# Fitting a nanobody to a helix and strand of glutaredoxin 2

A surface that mixes aromatic rings with charged side chains poses a chemical problem for a binder. Covering the rings shields them from water, but nearby charges and backbone groups can lose their water too, and they then need new partners. Bacterial glutaredoxin 2 offers such a surface where its C-terminal helix lies beside a strand.

Target sequence: MKILYFKNDKCSVCEAMLPKIKKVADDYNIDFEVIDVIKNPEIAGQNLVLTVPTVLFVDNGTELTRFARNFSVSEIVSFIERYLEFVNN

Starting nanobody (VHH): QVQLQESGGGLVQPGGSLRLSCAASGDVSYFGSVGWYRQSPGKQRELVATIRRNGNTDHVYSVKGRFTISRENAKNAWYLQMNSLKPEDTGVYYCHASDLFGNDSWGQGTQVTVSS

Backbone model:
Amino acid sequence: MKILYFKNDKCSVCEAMLPKIKKVADDYNIDFEVIDVIKNPEIAGQNLVLTVPTVLFVDNGTELTRFARNFSVSEIVSFIERYLEFVNN
Amino acid sequence: QVQLQESGGGLVQPGGSLRLSCAASGDVSYFGSVGWYRQSPGKQRELVATIRRNGNTDHVYSVKGRFTISRENAKNAWYLQMNSLKPEDTGVYYCHASDLFGNDSWGQGTQVTVSS
């Protein structure tokens, strides 16, 4: 499973959230990639990313879920823990 | 959207048997666990048995040795075999599924009545 974190440089919420989500990814040994939507408009378009920040969970090229607008770090952690239980059981 | 439909309830004498069925419509590929719950008159809904993706089952103490949960993957169906039924087993039985995304699905319930 991999996390795609969509941001731009003008988004103060994105910059504040980034280190929190990265720490969560590192703690659970999950691959993490930051995508600047201005520098990578084709990737943002292909994933239908309409707002930033967006946290996109992918597995084997398929979107599992996404978090945009009104999400918390605890919701991210809760999904990761459900995923790990799902794949290990 | 996944829908669950129970069947197999009815009236039975003490010592009798029933088999409940739960059929899912829609995509079940992200189900984590499926379970049976029951609600007796005047009581809260309670867990009866669960089955996980890996096939492991758990049954509450009051039904161990009498009830068996099982799954048929080819039909997206789950079963509760109920043997040696007692009047205290009377209630509405609900099928429940939880998934990877934190969603819960409930069936509408099937009545089981154990009476002379």

All structures and binding outcomes here come from computation rather than measurement. Residues are numbered sequentially along each chain, not by an antibody scheme.

In the starting model, the binder's CDR3 loop sets L100 against target helix residues F79, R82, Y83 and F86, and F101 against F79 and strand residue T65. Binder Y30, in CDR1, rests on target F86. From CDR2, R52 forms a salt bridge with target E85, R53 hydrogen-bonds to the backbone of F86, and N54 meets the terminal N89.

Each step mutates the binder and is compared with the working design, the best so far, which stays in place unless outperformed.

## The target's tail and the CDR3 contact patch

What does N54->S do in CDR2? Predicted affinity falls. The binder's asparagine lies against target N89 and shares a backbone-to-backbone hydrogen bond with it, whereas the serine variant has no reliable placement. Serine has the same backbone groups, so lost side-chain contact may be the cause.

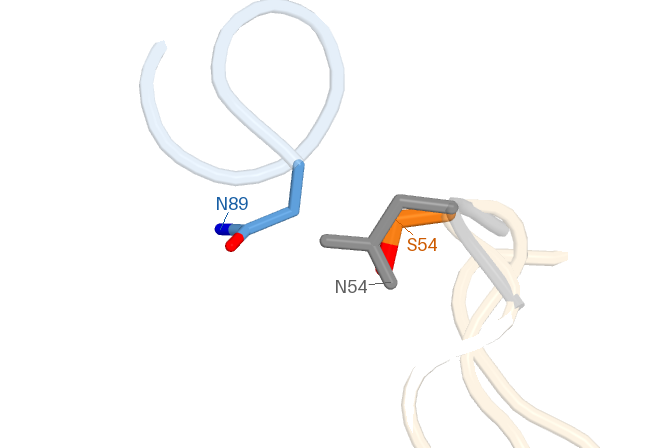
N54->S near target N89, with the variant overlaid on the earlier pose; close-ups show old side chains in gray, new ones in orange and target residues in blue. Only one of the repeated predictions is pictured each time, with dashes for its possible hydrogen bonds; the text follows the consensus of the predictions, so the two can differ.

How does F101->S in CDR3 fare? It underperforms in silico. The phenylalanine covers target T65 and F79, and without it the model finds no convincing arrangement. A small polar side chain is probably a poor cover for this surface.

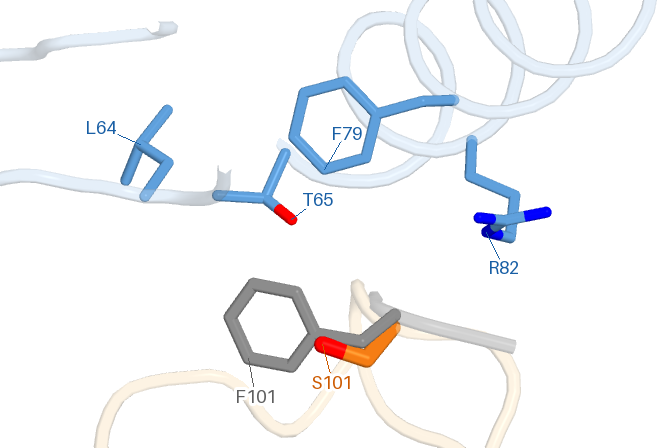
F101->S beside target L64, T65, F79 and R82.

What follows from F31->L + L100->V + G102->I? Computed binding goes down, and the complex becomes uncertain. Binder F31 and G102 only graze the target, at F86 and R82 respectively, while L100 sits among the helix's aromatic rings. Valine's shorter reach is a plausible culprit, though it is not tested alone.

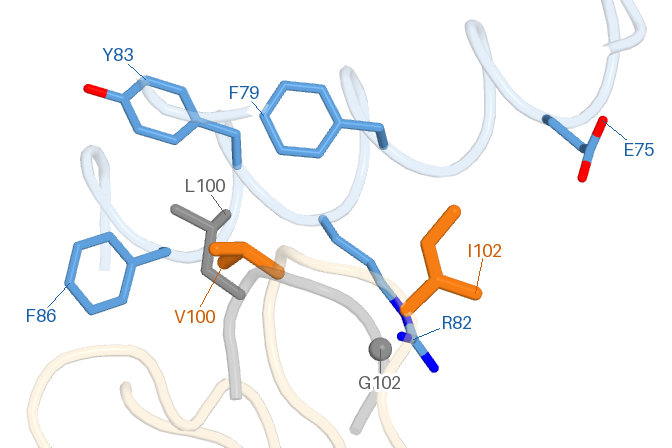
L100->V and G102->I with target E75, F79, R82, Y83 and F86.

What happens with F101->Y? The mutation is predicted to weaken binding. Tyrosine keeps the ring that lies on target T65 and F79, yet no dependable pose emerges. Its added hydroxyl may lack room or a partner.

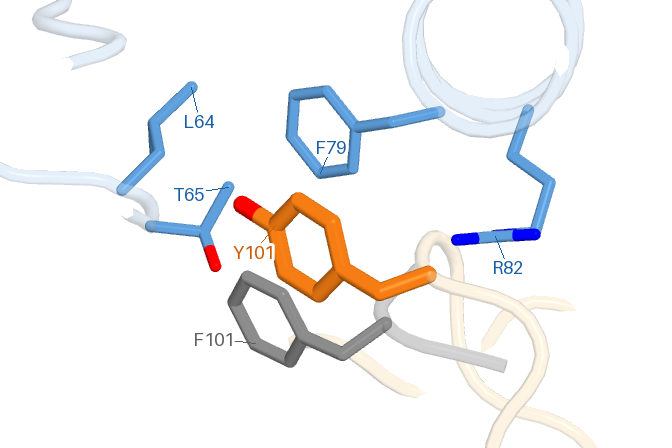
F101->Y overlaid on the earlier pose, near target L64, T65, F79 and R82.

Does N54->R + N56->G + F101->P change the prediction? Predicted affinity falls, and the binder's position is unresolved. Binder N56 has no lasting target contact to lose, but N54 meets target N89, and proline both removes the ring over F79 and constrains CDR3. The blame cannot be assigned to one mutation.

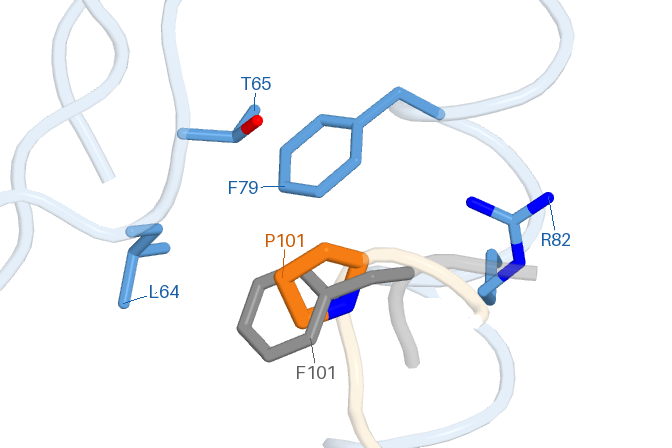
F101->P beside target L64, T65, F79 and R82.

How does F101->W compare? It underperforms in silico, with no trustworthy model of the complex. The larger indole may not fit where phenylalanine meets target T65 and F79, at least with the binder's other residues as they stand.

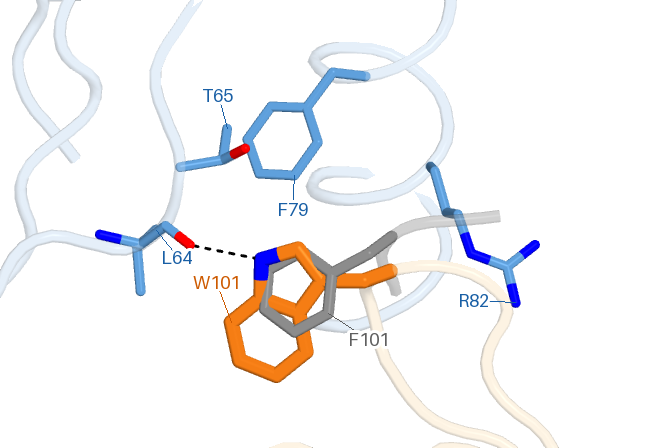
F101->W beside target L64, T65, F79 and R82.

What comes of F31->Y + L100->F + F101->P? Computed binding is about unchanged, so the starting sequence remains the working design. The binder adopts a different pose. Its F100 covers target L64, F79, Y83 and F86 but loses leucine's contact with R82, while P101 touches L64 and Y31 makes no consistent contact. The new ring may compensate for the one removed next door.

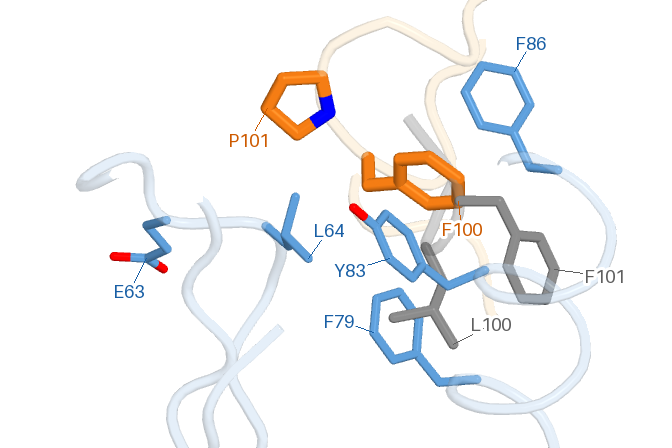
L100->F and F101->P with target E63, L64, F79, Y83 and F86, the old binder overlaid on the new pose.

## Around the helix: F86, E85 and R82

What is the effect of R53->K + F101->L + G102->R? The set is predicted to weaken binding and yields no clear pose. Lysine keeps the charge of binder R53 but not the flat guanidinium, which may suit target F86. Leucine offers F79 less surface, and arginine adds bulk near R82. These effects cannot be separated.

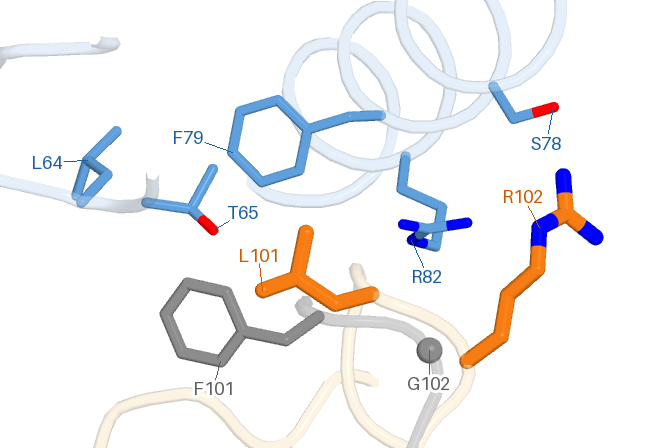
F101->L and G102->R overlaid on the earlier pose, with target L64, T65, S78, F79 and R82.

What about Y30->G in CDR1? Computed binding goes down. Glycine removes the ring that rests on target F86 and makes the loop more flexible. Either could explain why the model no longer settles on a placement.

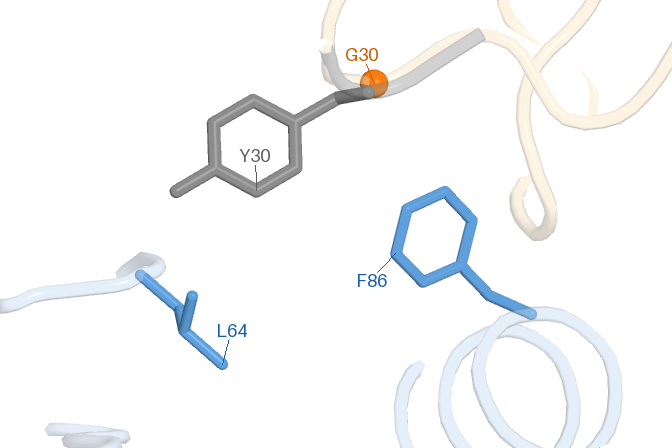
Y30->G overlaid on the earlier pose, near target L64 and F86.

How does Y30->L + R52->Q + F101->V perform? It underperforms in silico, leaving the pose in doubt. The binder's rings on target F86 and F79 become smaller aliphatic groups, and neutral glutamine cannot keep the salt bridge to E85. Any of these could contribute.

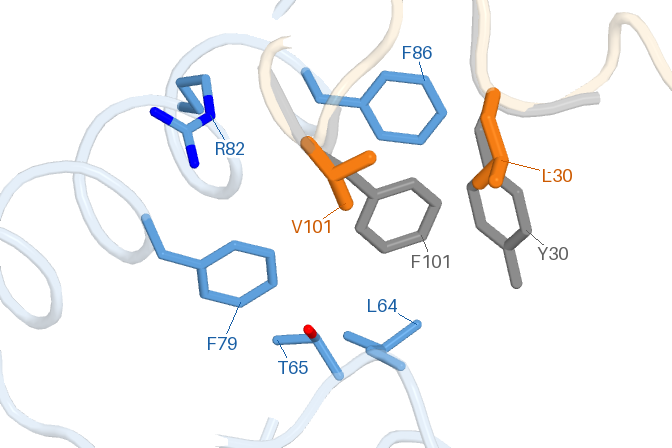
F101->V and Y30->L overlaid on the earlier pose, with target L64, T65, F79, R82 and F86.

Where does R52->K + L100->Q + F101->W lead? Predicted affinity falls, and no credible complex results. Lysine retains a positive charge near target E85, but glutamine brings a polar amide to leucine's place among F79, Y83 and F86. That looks unfavorable, although F101->W already underperforms alone in this background.

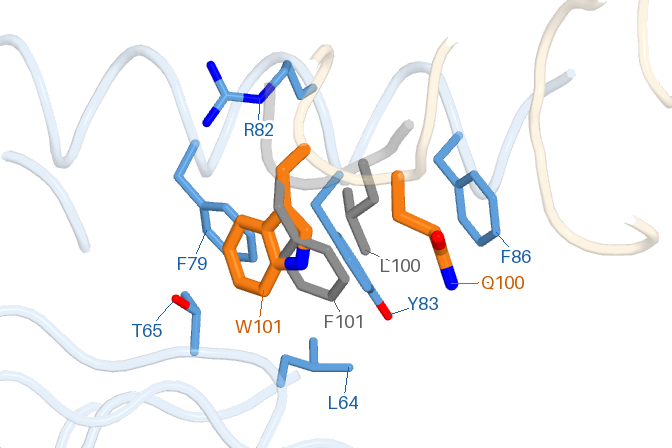
F101->W and L100->Q overlaid on the earlier pose, with target L64, T65, F79, R82, Y83 and F86.

What does G102->Q do in CDR3? Predicted affinity holds roughly level, and the mutation is not kept. Where glycine hardly reaches target R82, glutamine lies against it and forms a hydrogen bond. That bond may merely replace one with water.

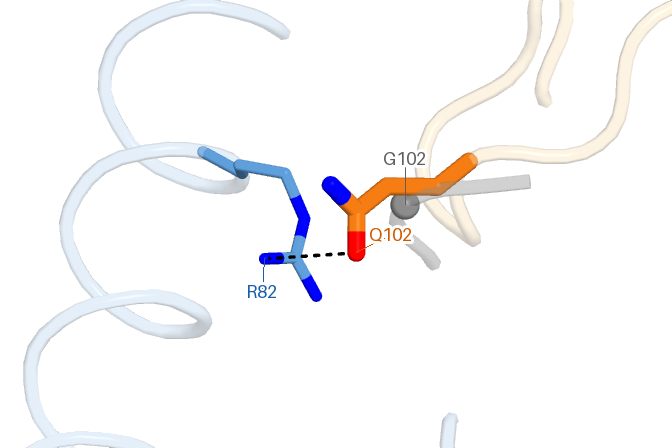
G102->Q beside target R82.

## The end of the helix and its charged flank

How does N54->R fare on its own? It outperforms the working design in silico and is carried forward. Binder R54 keeps asparagine's packing and backbone bond with target N89, and adds a hydrogen bond to the backbone of V87. Carbonyls at the end of a helix lack their usual partners, so a long, positively charged donor plausibly suits this spot. Its earlier setback came with two other mutations attached.

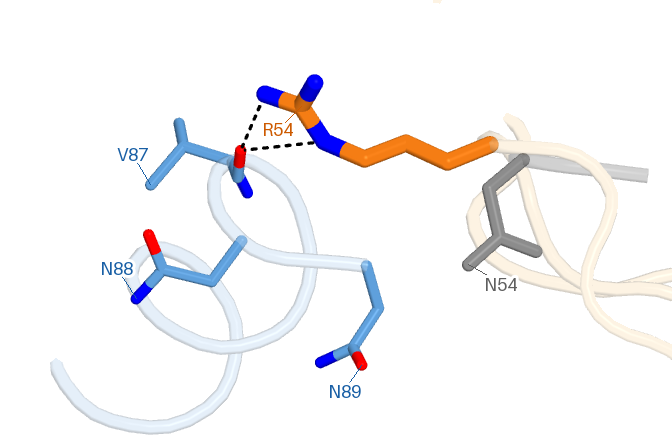
N54->R with target V87, N88 and N89.

What happens when G32->L + R52->K + G102->R is added? Computed binding goes up, and all three join the working design. In CDR1, leucine lies on target E85 and F86, where glycine just brushed F86. Binder K52 touches N89, as arginine did, but gives up the E85 salt bridge. R102 hydrogen-bonds to target S78 and leans on R82 despite their like charges.

Elsewhere, binder R53 gains contact with target V87 and R54 with N88, while a backbone bond to R82 passes from L100 to D99. Fuller coverage of the helix may outweigh the lost salt bridge, but no single mutation can be credited.

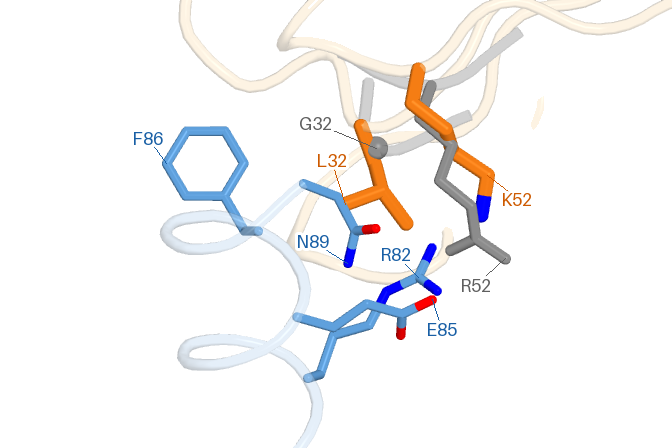
R52->K and G32->L with target R82, E85, F86 and N89.

What does L32->P + R54->L + F101->Y bring? Predicted affinity falls sharply, and the model cannot place the binder with assurance. Proline may distort CDR1 beside target E85 and F86, and leucine's side chain cannot hydrogen-bond to V87. Tyrosine, unfavorable alone earlier, replaces a ring that now lies on L64 and F79.

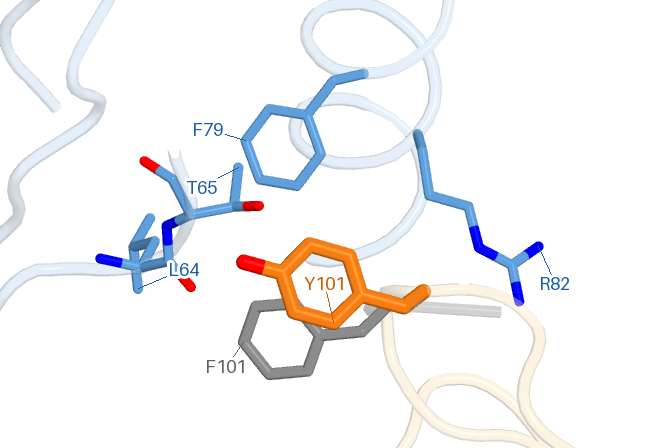
F101->Y overlaid on the earlier pose, with target L64, T65, F79 and R82.

How does L32->Y + K52->R + R54->Q compare? It underperforms by a wide margin in silico, with no stable placement. Binder position 52, beside target N89, only returns to its original residue. The likelier causes are tyrosine crowding E85 and F86, or the loss of arginine's reach and charge near V87.

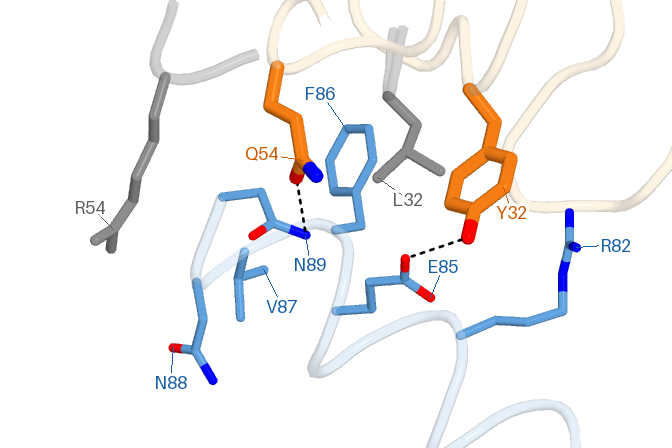
L32->Y and R54->Q with target R82, E85, F86, V87, N88 and N89.

## Between R82 and the strand

What results from L32->I + R54->N + S98->D? Computed binding goes down. Binder I32 still covers target E85 and F86 and also reaches R82. In CDR3, D98 forms a salt bridge with R82, which serine scarcely touched. However, N54 keeps only the N89 contacts, losing V87 and N88, and binder R53 also loses its packing and hydrogen bond with V87. The looser hold on the helix end probably outweighs the new ion pair.

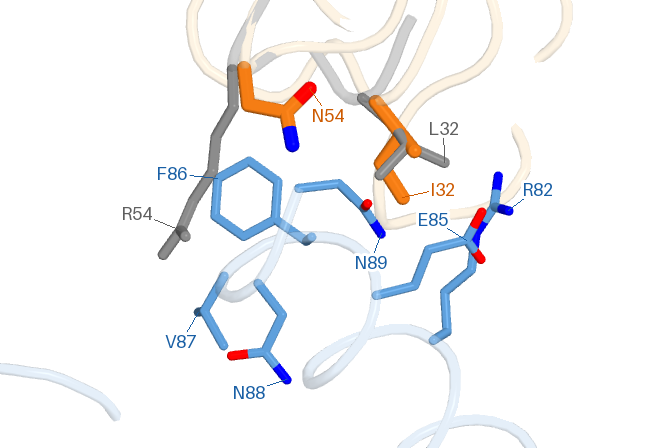
L32->I and R54->N with target R82, E85, F86, V87, N88 and N89.

And how does S33->N + S98->D + F101->W fare? It is predicted to strengthen binding and becomes the working design. Binder D98 again pairs with target R82, this time with R54 in place, and N33 in CDR1 comes just within reach of R82. W101 trades phenylalanine's F79 contact for a hydrogen bond to the backbone of L64, while still lying against that residue. L100 regains its backbone bond to R82, though R54 loses N88 and R102 loses its bond to S78.

The salt bridge and the strand bond are both plausible contributors. Since tryptophan underperforms in the starting sequence, its value seems to depend on its surroundings.

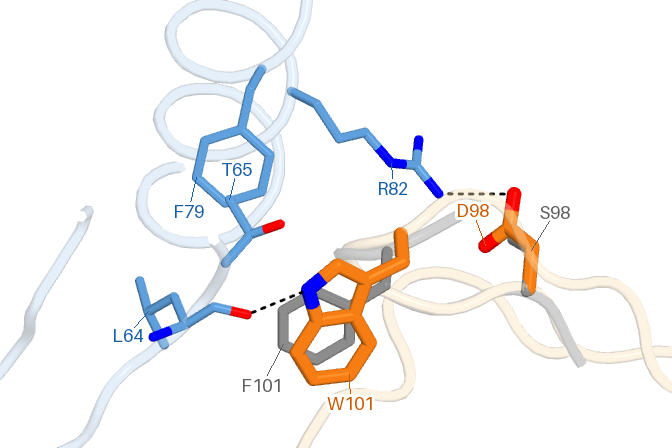
F101->W and S98->D with target L64, T65, F79 and R82.

What is the outcome of Y30->W + R54->S + L100->T? Predicted affinity falls steeply, and no well-defined complex remains. Tryptophan enlarges the binder ring that now lies on target L64 and F86, and serine is probably too short to reach V87. Threonine puts a small polar group where leucine spans L64, F79, R82, Y83 and F86. The individual costs are unknown.

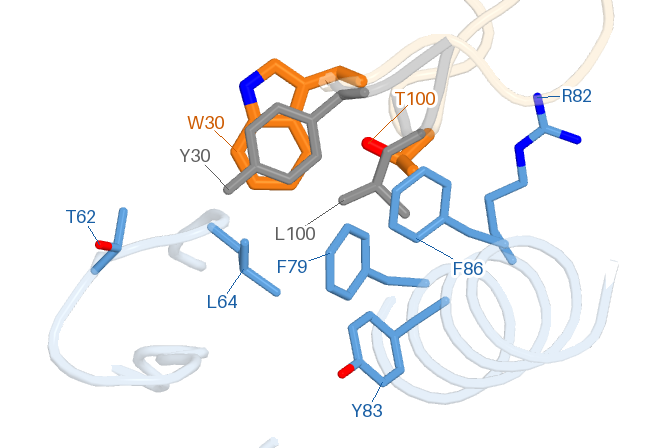
L100->T and Y30->W overlaid on the earlier pose, with target T62, L64, F79, R82, Y83 and F86.

## The interface as a whole

The best design carries G32->L + S33->N + R52->K + N54->R + S98->D + F101->W + G102->R. It far outperforms the starting nanobody in silico, and its interface is modelled with confidence.

Final sequence: QVQLQESGGGLVQPGGSLRLSCAASGDVSYFLNVGWYRQSPGKQRELVATIKRRGNTDHVYSVKGRFTISRENAKNAWYLQMNSLKPEDTGVYYCHADDLWRNDSWGQGTQVTVSS

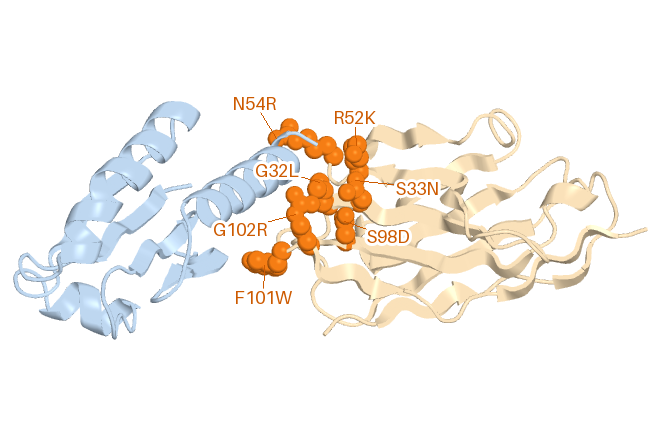
The final complex, with the target in pale blue, the binder in pale orange and side chains that differ from the start as orange spheres.

The predictions favor nonpolar cover for the target's L64, F79, Y83 and F86. Binder L100 sits at the center, with Y30 and L32 flanking F86. Position 101 is sensitive to context: phenylalanine suits the starting sequence, while the best design uses tryptophan to bond to the strand's backbone.

At the helix end, they favor long, positively charged donors, with binder R53 and R54 bonding to the backbone of target F86 and V87. R54 is the only gain shown by a single mutation. Target R82 is met by an acidic side chain at binder position 98 and by the CDR3 backbone. A neighboring R102 is tolerated, and the salt bridge to E85 appears dispensable.

The predictions argue against stripping the ring from position 30, placing serine at 101, or shortening R54. Smaller or polar residues at 100 also fare poorly, though they appear only in combinations. An added hydrogen bond or salt bridge is not enough by itself, and the favored designs keep both the aromatic patch covered and the helix end held.